The target is a PASTA domain-containing protein from Sciscionella, and the sequence shown may be just one domain of it.

Target sequence: MSHDDRVEVPDVTGLGAVEACGAVRAAGLSPRGPQHAPEPIDGTIIQQDPAPGVSVNIGNDVTLWSDNGRAAQEVLDPDLSTATAPMT

Starting nanobody, numbered sequentially along the chain: QVQLQESGGGLVQPGGSLRLSCAASGDLSSATRVGWYRQAPGHQRELVAVKFSGGVEFYTESVKGRFTISRDNARKMVYLQMNSLKPEDTAVYYCNANIATEYYGRRIYTDYWGQGTQVTVSS

Predicted structure:
């Protein structure tokens, strides 16, 4: 039981805010914004605390910084950076 | 540099099943996450499923209970088992891996993408 109280913080940087918060909750953790703000709902996650892979207690907060959606489309759309057909 | 190659797509009737495979040319044990995305014509690419290095899985709401992501590090494979397929699952499916490396004490993330495999769910 006691070793099952620890979970690894997922690497959610680069995910959209909704997906990142969902993944944090799926890990048994609590997503939040900086300075005790509500969790981000828009944009792409650009930073997280604690770092990915850190072992924490179930229920621990994970602070997420979003780019506030201004560049989220470009960062989250792999077609613009990697998935565009290379033969064109 | 990691190359990803998807396979297992095809035409299937509603209610059917497919298993997508993604073969990596390099070691995936250092990936912070692996995942599957999909893109239908006229739509943005969307996350379908992701599996984090700690074992946590996340699924977009429309596929929960029907799709299962898995990985086999020894064989350098990522899989997506798709059950109870629906016409709205029709899309090109892309394998993705994100690898975090340290460069002079800084964390650098690199996304690797496959070229995609078509899944068509139609009568």

The site takes in a target helix bearing Glu19, Gly22, Ala23, Ala26 and Ala27, and the preceding stretch from Glu8 to Leu15, which includes the acidic Asp11. The structures and binding effects described here are model predictions, and experiments might show something different.

The first candidate combines Arg33Thr in the binder's CDR1 with Ser53Lys and Phe58Arg in CDR2, which renders it far less potent in predicted binding. Originally, Arg33 forms a salt bridge with target Asp11, Ser53 hydrogen-bonds to Glu8, and Phe58 lies against the helix. The variant has no reliable modelled pose, and the loss cannot be assigned to any one substitution.

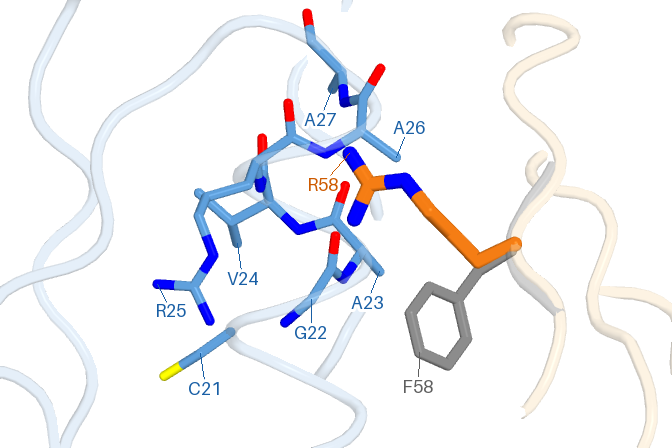
Phe58Arg laid onto the earlier pose near target Gly22, Ala23 and Ala26, with the old side chain gray, the new one orange and target residues blue. Only one of the repeated predictions is pictured each time, with dashes for its possible hydrogen bonds; some don't hold up in repeat predictions, and the text doesn't count them.

The binder is next changed by Phe58Arg alone. What follows for predicted binding is severe impairment. The phenylalanine ring covers target Glu19, Gly22 and Ala23, whereas with arginine the binder finds no convincing placement. Glycine and alanine leave a flat patch on the helix, which probably suits a ring better than a flexible, charged chain, even with a glutamate nearby.

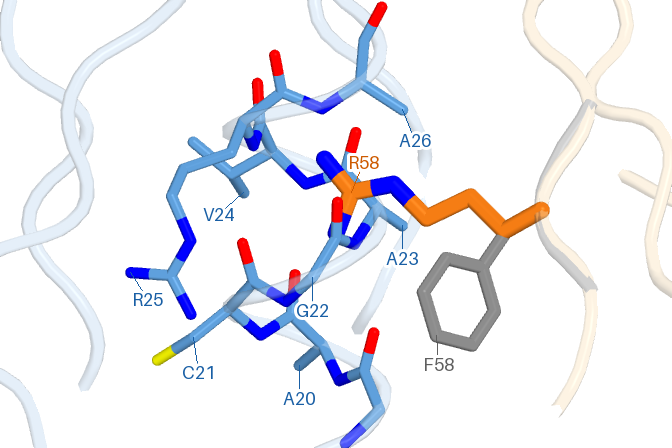
Phe58Arg laid onto the earlier pose beside target Glu19, Gly22 and Ala23.

Introduced together, Ser30Gly in CDR1 and Val56Thr and Phe58Tyr in CDR2 give an improved predicted affinity. The pose shifts, but Thr56 rests on target Ala26 and Ala27 as valine did, and Tyr58 covers the same patch as phenylalanine. Binder position 30 makes no lasting contact in either form. Both CDR2 substitutions add polarity while roughly preserving shape, though the contacts do not reveal the source of the gain. All three are carried forward in the best design so far.

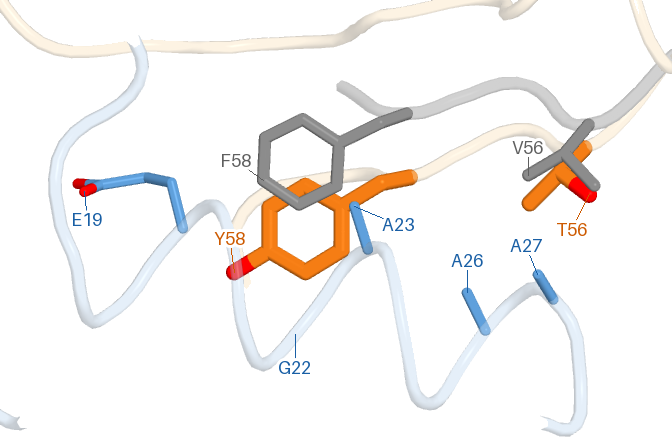
Phe58Tyr and Val56Thr with target Glu19, Gly22, Ala23, Ala26 and Ala27.

With Arg33Tyr in CDR1 and Asn98Phe and Tyr112Phe in CDR3, the predicted grip on the target loosens greatly, and no dependable pose emerges. Besides its salt bridge, binder Arg33 hydrogen-bonds to the backbone of target Asp11 and Thr13 and leans on Leu15. Asn98 only grazes Asp11, and Tyr112 has no regular partner. Losing the arginine is a plausible cause, but an aromatic ring at 98 could also contribute.

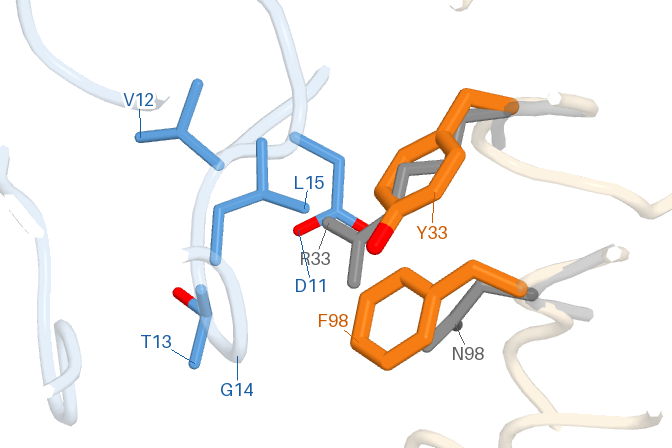
Arg33Tyr and Asn98Phe laid onto the earlier pose near target Asp11, Thr13 and Leu15.

Phe52Tyr, in CDR2, renders the binder much less potent in the predictions. Phe52 nestles among target Pro10, Asp11, Val12, Leu15 and Ala23, where the loop and helix meet, and the tyrosine variant cannot be placed with confidence. This largely nonpolar pocket appears closely fitted to phenylalanine, perhaps offering neither room nor a hydrogen-bond partner for a hydroxyl.

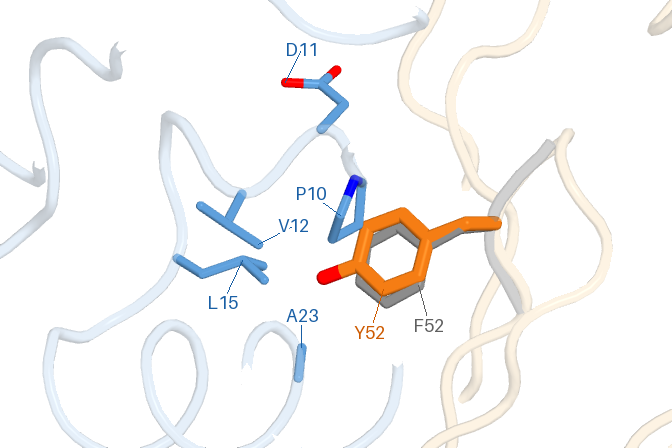
Phe52Tyr laid onto the earlier pose among target Pro10, Asp11, Val12, Leu15 and Ala23.

The same binder position is changed by Phe52Leu, and computed binding is heavily impaired, again without a trustworthy pose. Leucine is nonpolar, but it is shorter and lacks the flat face that phenylalanine presents to target Pro10, Val12 and Leu15. Together with the tyrosine result, this suggests that the pocket selects for shape as well as hydrophobicity.

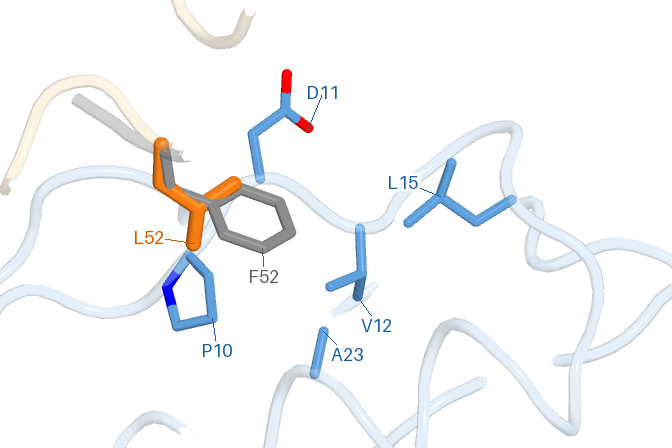
Phe52Leu laid onto the earlier pose among target Pro10, Asp11, Val12, Leu15 and Ala23.

Introduced into CDR2, Glu57Thr gives a predicted affinity that is essentially conserved. The pose moves, yet either residue only brushes target Ala26. The binder's charge here seems to matter little, and Glu57 stays.

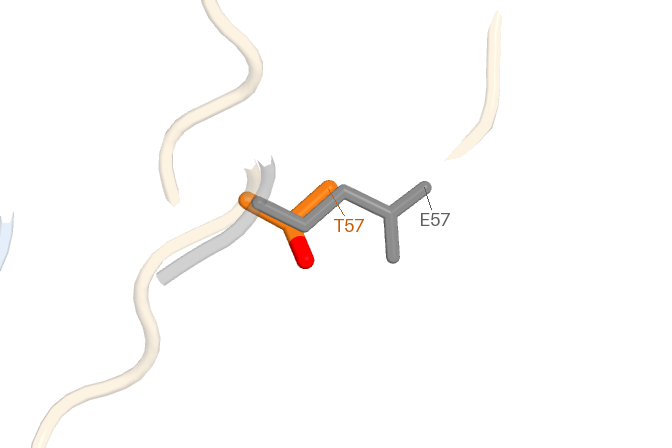
Glu57Thr, with no target residue close enough to be drawn.

The modelled grip of the Ser53Val variant loosens sharply. This CDR2 serine hydrogen-bonds to target Glu8, while valine, in a shifted pose, makes only glancing contact with the target's Glu8, Val9 and Gly53. Binder Asn98 gains a hydrogen bond to Asp11, evidently too little to compensate. A purely nonpolar side chain may be a poor neighbor for the Glu8 carboxylate.

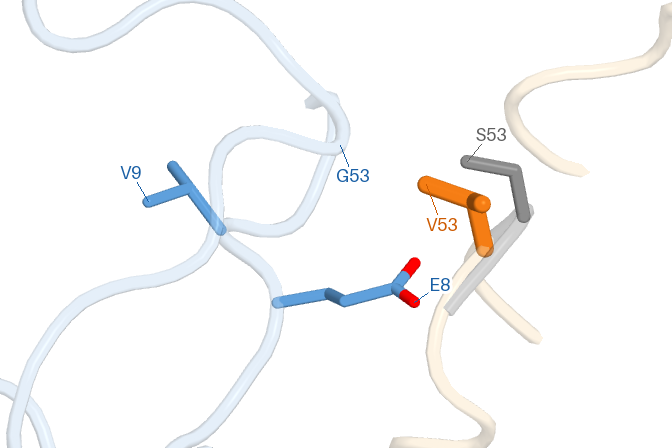
Ser53Val near target Glu8, Val9 and Gly53.

Thr32Asn in CDR1, Thr56Ile in CDR2 and Arg106Gly in CDR3 together render the binder less potent, as modelled. Asn32 keeps threonine's hydrogen bond and packing with target Asp11, Ile56 still meets Ala26 and Ala27, and position 106 stays clear of the interface. However, the pose shifts, and both binder Ser53 and the Gly54 backbone lose their hydrogen bonds to Glu8. The bulkier isoleucine might displace CDR2, but it is not tested alone.

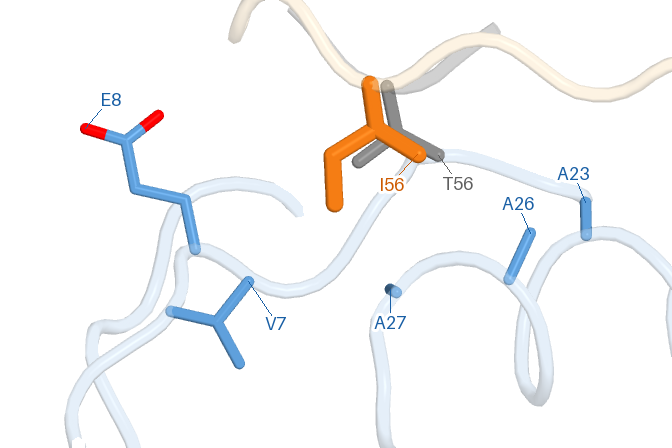
Thr56Ile near target Glu8, Ala23, Ala26 and Ala27.

The binder is changed by Tyr58Glu in CDR2. What follows is a large predicted impairment, with no credible pose. The ring over target Glu19, Gly22 and Ala23 gives way to a carboxylate that Glu19 could repel. Since arginine also fares badly here, the missing ring is the likelier shared explanation.

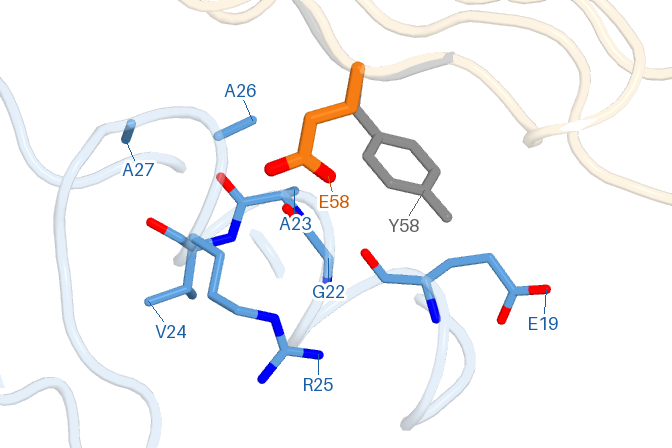
Tyr58Glu laid onto the earlier pose beside target Glu19, Gly22 and Ala23.

Introduced into CDR2, Ser53Thr leaves the computed affinity about the same. Threonine preserves the hydrogen bond to target Glu8. As the pose adjusts, the binder's Gly54 backbone loses its bond to Glu8 and its Tyr109 settles against Thr13. Threonine is branched like valine, so valine's trouble probably lies in its lack of polarity. The substitution is not kept.

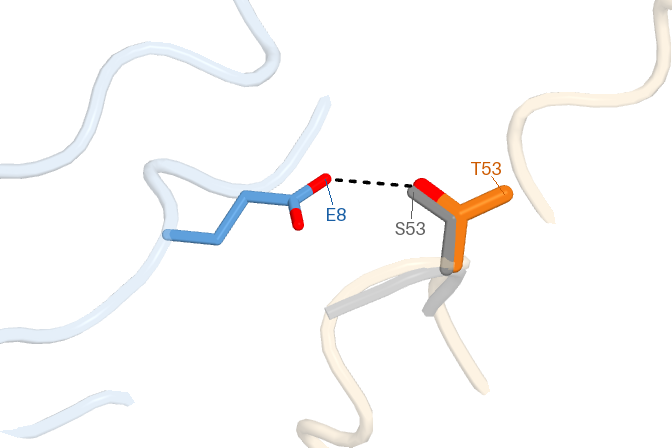
Ser53Thr beside target Glu8.

The predicted grip of the Ser53Lys variant tightens, and it becomes the best design so far. The contacts do not explain this: in the shifted pose, lysine only skims target Glu8, and the hydrogen bonds from binder Ser53 and Gly54 are both gone. Longer-range attraction to an acidic surface is one possibility. The Glu8 bonds thus look dispensable, and this lysine was probably not the problem in the first candidate.

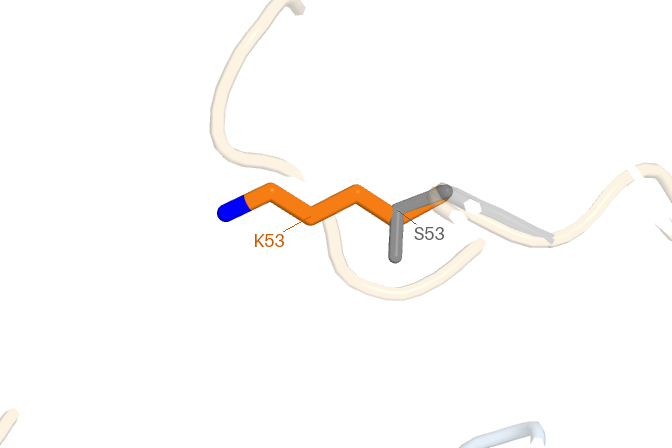
Ser53Lys with the old binder laid onto the new pose and no target residue close enough to be drawn.

Asn98Arg, in CDR3, renders the binder more potent in predicted binding. Asn98 has no persistent contact in the best design so far. With a shift in pose, arginine forms a salt bridge with target Asp11 and a hydrogen bond to Thr13. Its length and charge probably let it join binder Thr32 and Arg33 around the aspartate. Arg98 is carried forward.

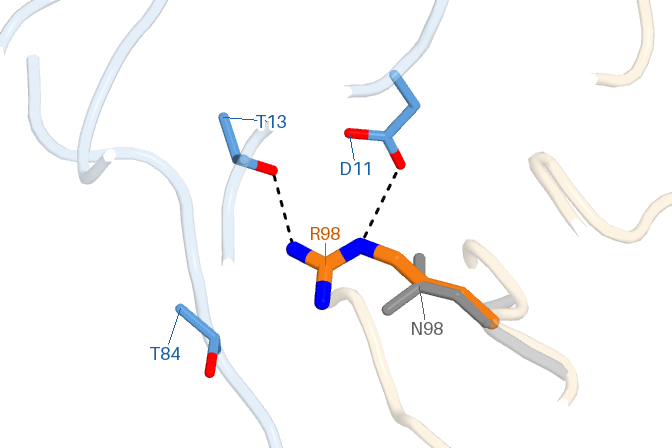
Asn98Arg with the old binder laid onto the new pose, near target Asp11, Thr13 and Thr84.

The binder is changed by Gly54Arg and Tyr58Asn in CDR2 and Arg98Ala in CDR3. Predicted binding suffers badly, and no reliable pose is found. The candidate gives up both the ring on the target helix and Arg98's bonds to Asp11 and Thr13, while adding bulk where Gly54 sat lightly against Glu8. Any of these could hurt, and their shares cannot be separated.

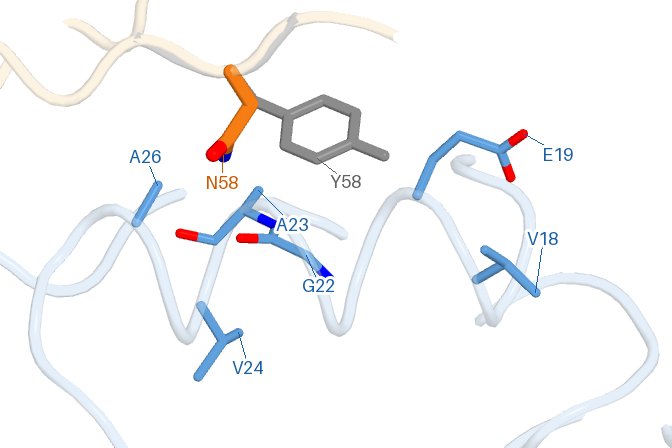
Tyr58Asn laid onto the earlier pose near target Glu19, Gly22 and Ala23.

Introduced into CDR3, Ile108Tyr gives an expected affinity that is more or less unchanged. Neither side chain engages the target consistently, so the ring presumably has nothing to hold. Ile108 remains.

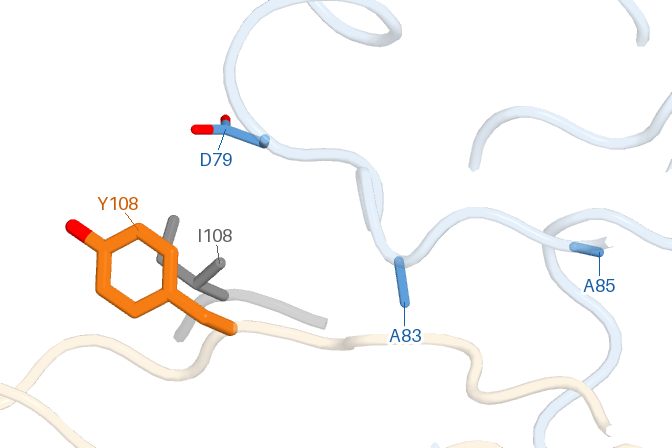
Ile108Tyr with target Asp79, Ala83 and Ala85.

With Thr32Lys in CDR1 and Arg106Asn and Ile108Val in CDR3, the computed grip loosens. In a shifted pose, Lys32 still lies against target Asp11, but it loses threonine's hydrogen bond and gains no salt bridge. The two CDR3 positions have no stable contacts before or after. The lost bond is the natural suspect, though unproven, and a positive charge near Asp11 seems to need the right geometry to help.

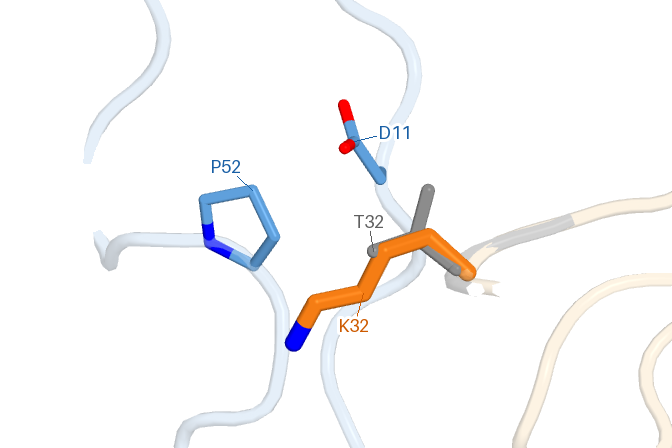
Thr32Lys near target Asp11 and Pro52.

Tyr58Ile in CDR2, with Arg106Leu and Tyr109Trp in CDR3, renders the binder less potent by prediction. Ile58 keeps target Glu19 and Ala23 but misses Gly22, and as the pose moves, binder Thr56 loses Ala27. Trp109 brushes Asp11 and Pro52 without tyrosine's light contacts at Thr82, Ala85 and Pro86, while position 106 remains uninvolved. Binder Arg98 gains a hydrogen bond to the Thr13 backbone. Poorer coverage of the helix may explain the decline, although all three candidates that replace Arg106 lose ground, so its charge could matter too.

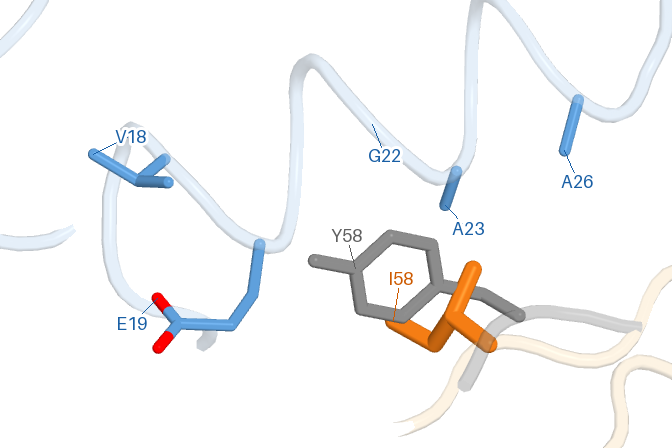
Tyr58Ile near target Glu19, Gly22, Ala23 and Ala26.

The best design overall carries Ser30Gly, Ser53Lys, Val56Thr, Phe58Tyr and Asn98Arg. It is predicted to bind far better than the starting nanobody, with a confidently modelled interface.

Final sequence: QVQLQESGGGLVQPGGSLRLSCAASGDLSGATRVGWYRQAPGHQRELVAVKFKGGTEYYTESVKGRFTISRDNARKMVYLQMNSLKPEDTAVYYCNARIATEYYGRRIYTDYWGQGTQVTVSS

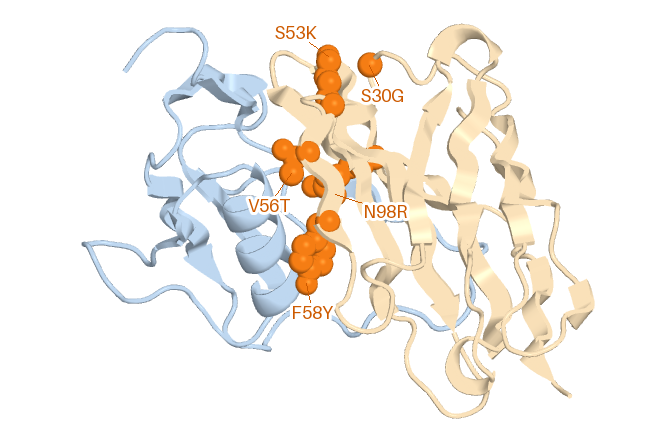
The whole final complex, with the target pale blue, the binder pale orange and the side chains that differ from the start as orange spheres.

For this target, the predictions favor a binder that surrounds Asp11 with polar partners and covers the neighboring nonpolar surface with aromatic rings. Binder Arg33 and Arg98 supply salt bridges to Asp11 and hydrogen bonds to Thr13, and Thr32 adds a short hydrogen-bonding side chain. The pocket by target Pro10, Val12, Leu15 and Ala23 favors phenylalanine at binder position 52. The flat helical patch favors tyrosine or phenylalanine at 58, flanked by a small residue such as Thr56 on Ala26 and Ala27 and by framework Leu47 on Glu19. Near Glu8, binder position 53 does best with lysine and accepts serine or threonine.

The predictions argue against tyrosine or leucine at 52, arginine or glutamate at 58, and valine at 53. Replacing Thr32, Arg33 or Arg106 also looks risky, though that evidence comes only from combined substitutions. Binder positions 57 and 108 tolerate the single substitutions tried, with no predicted gain.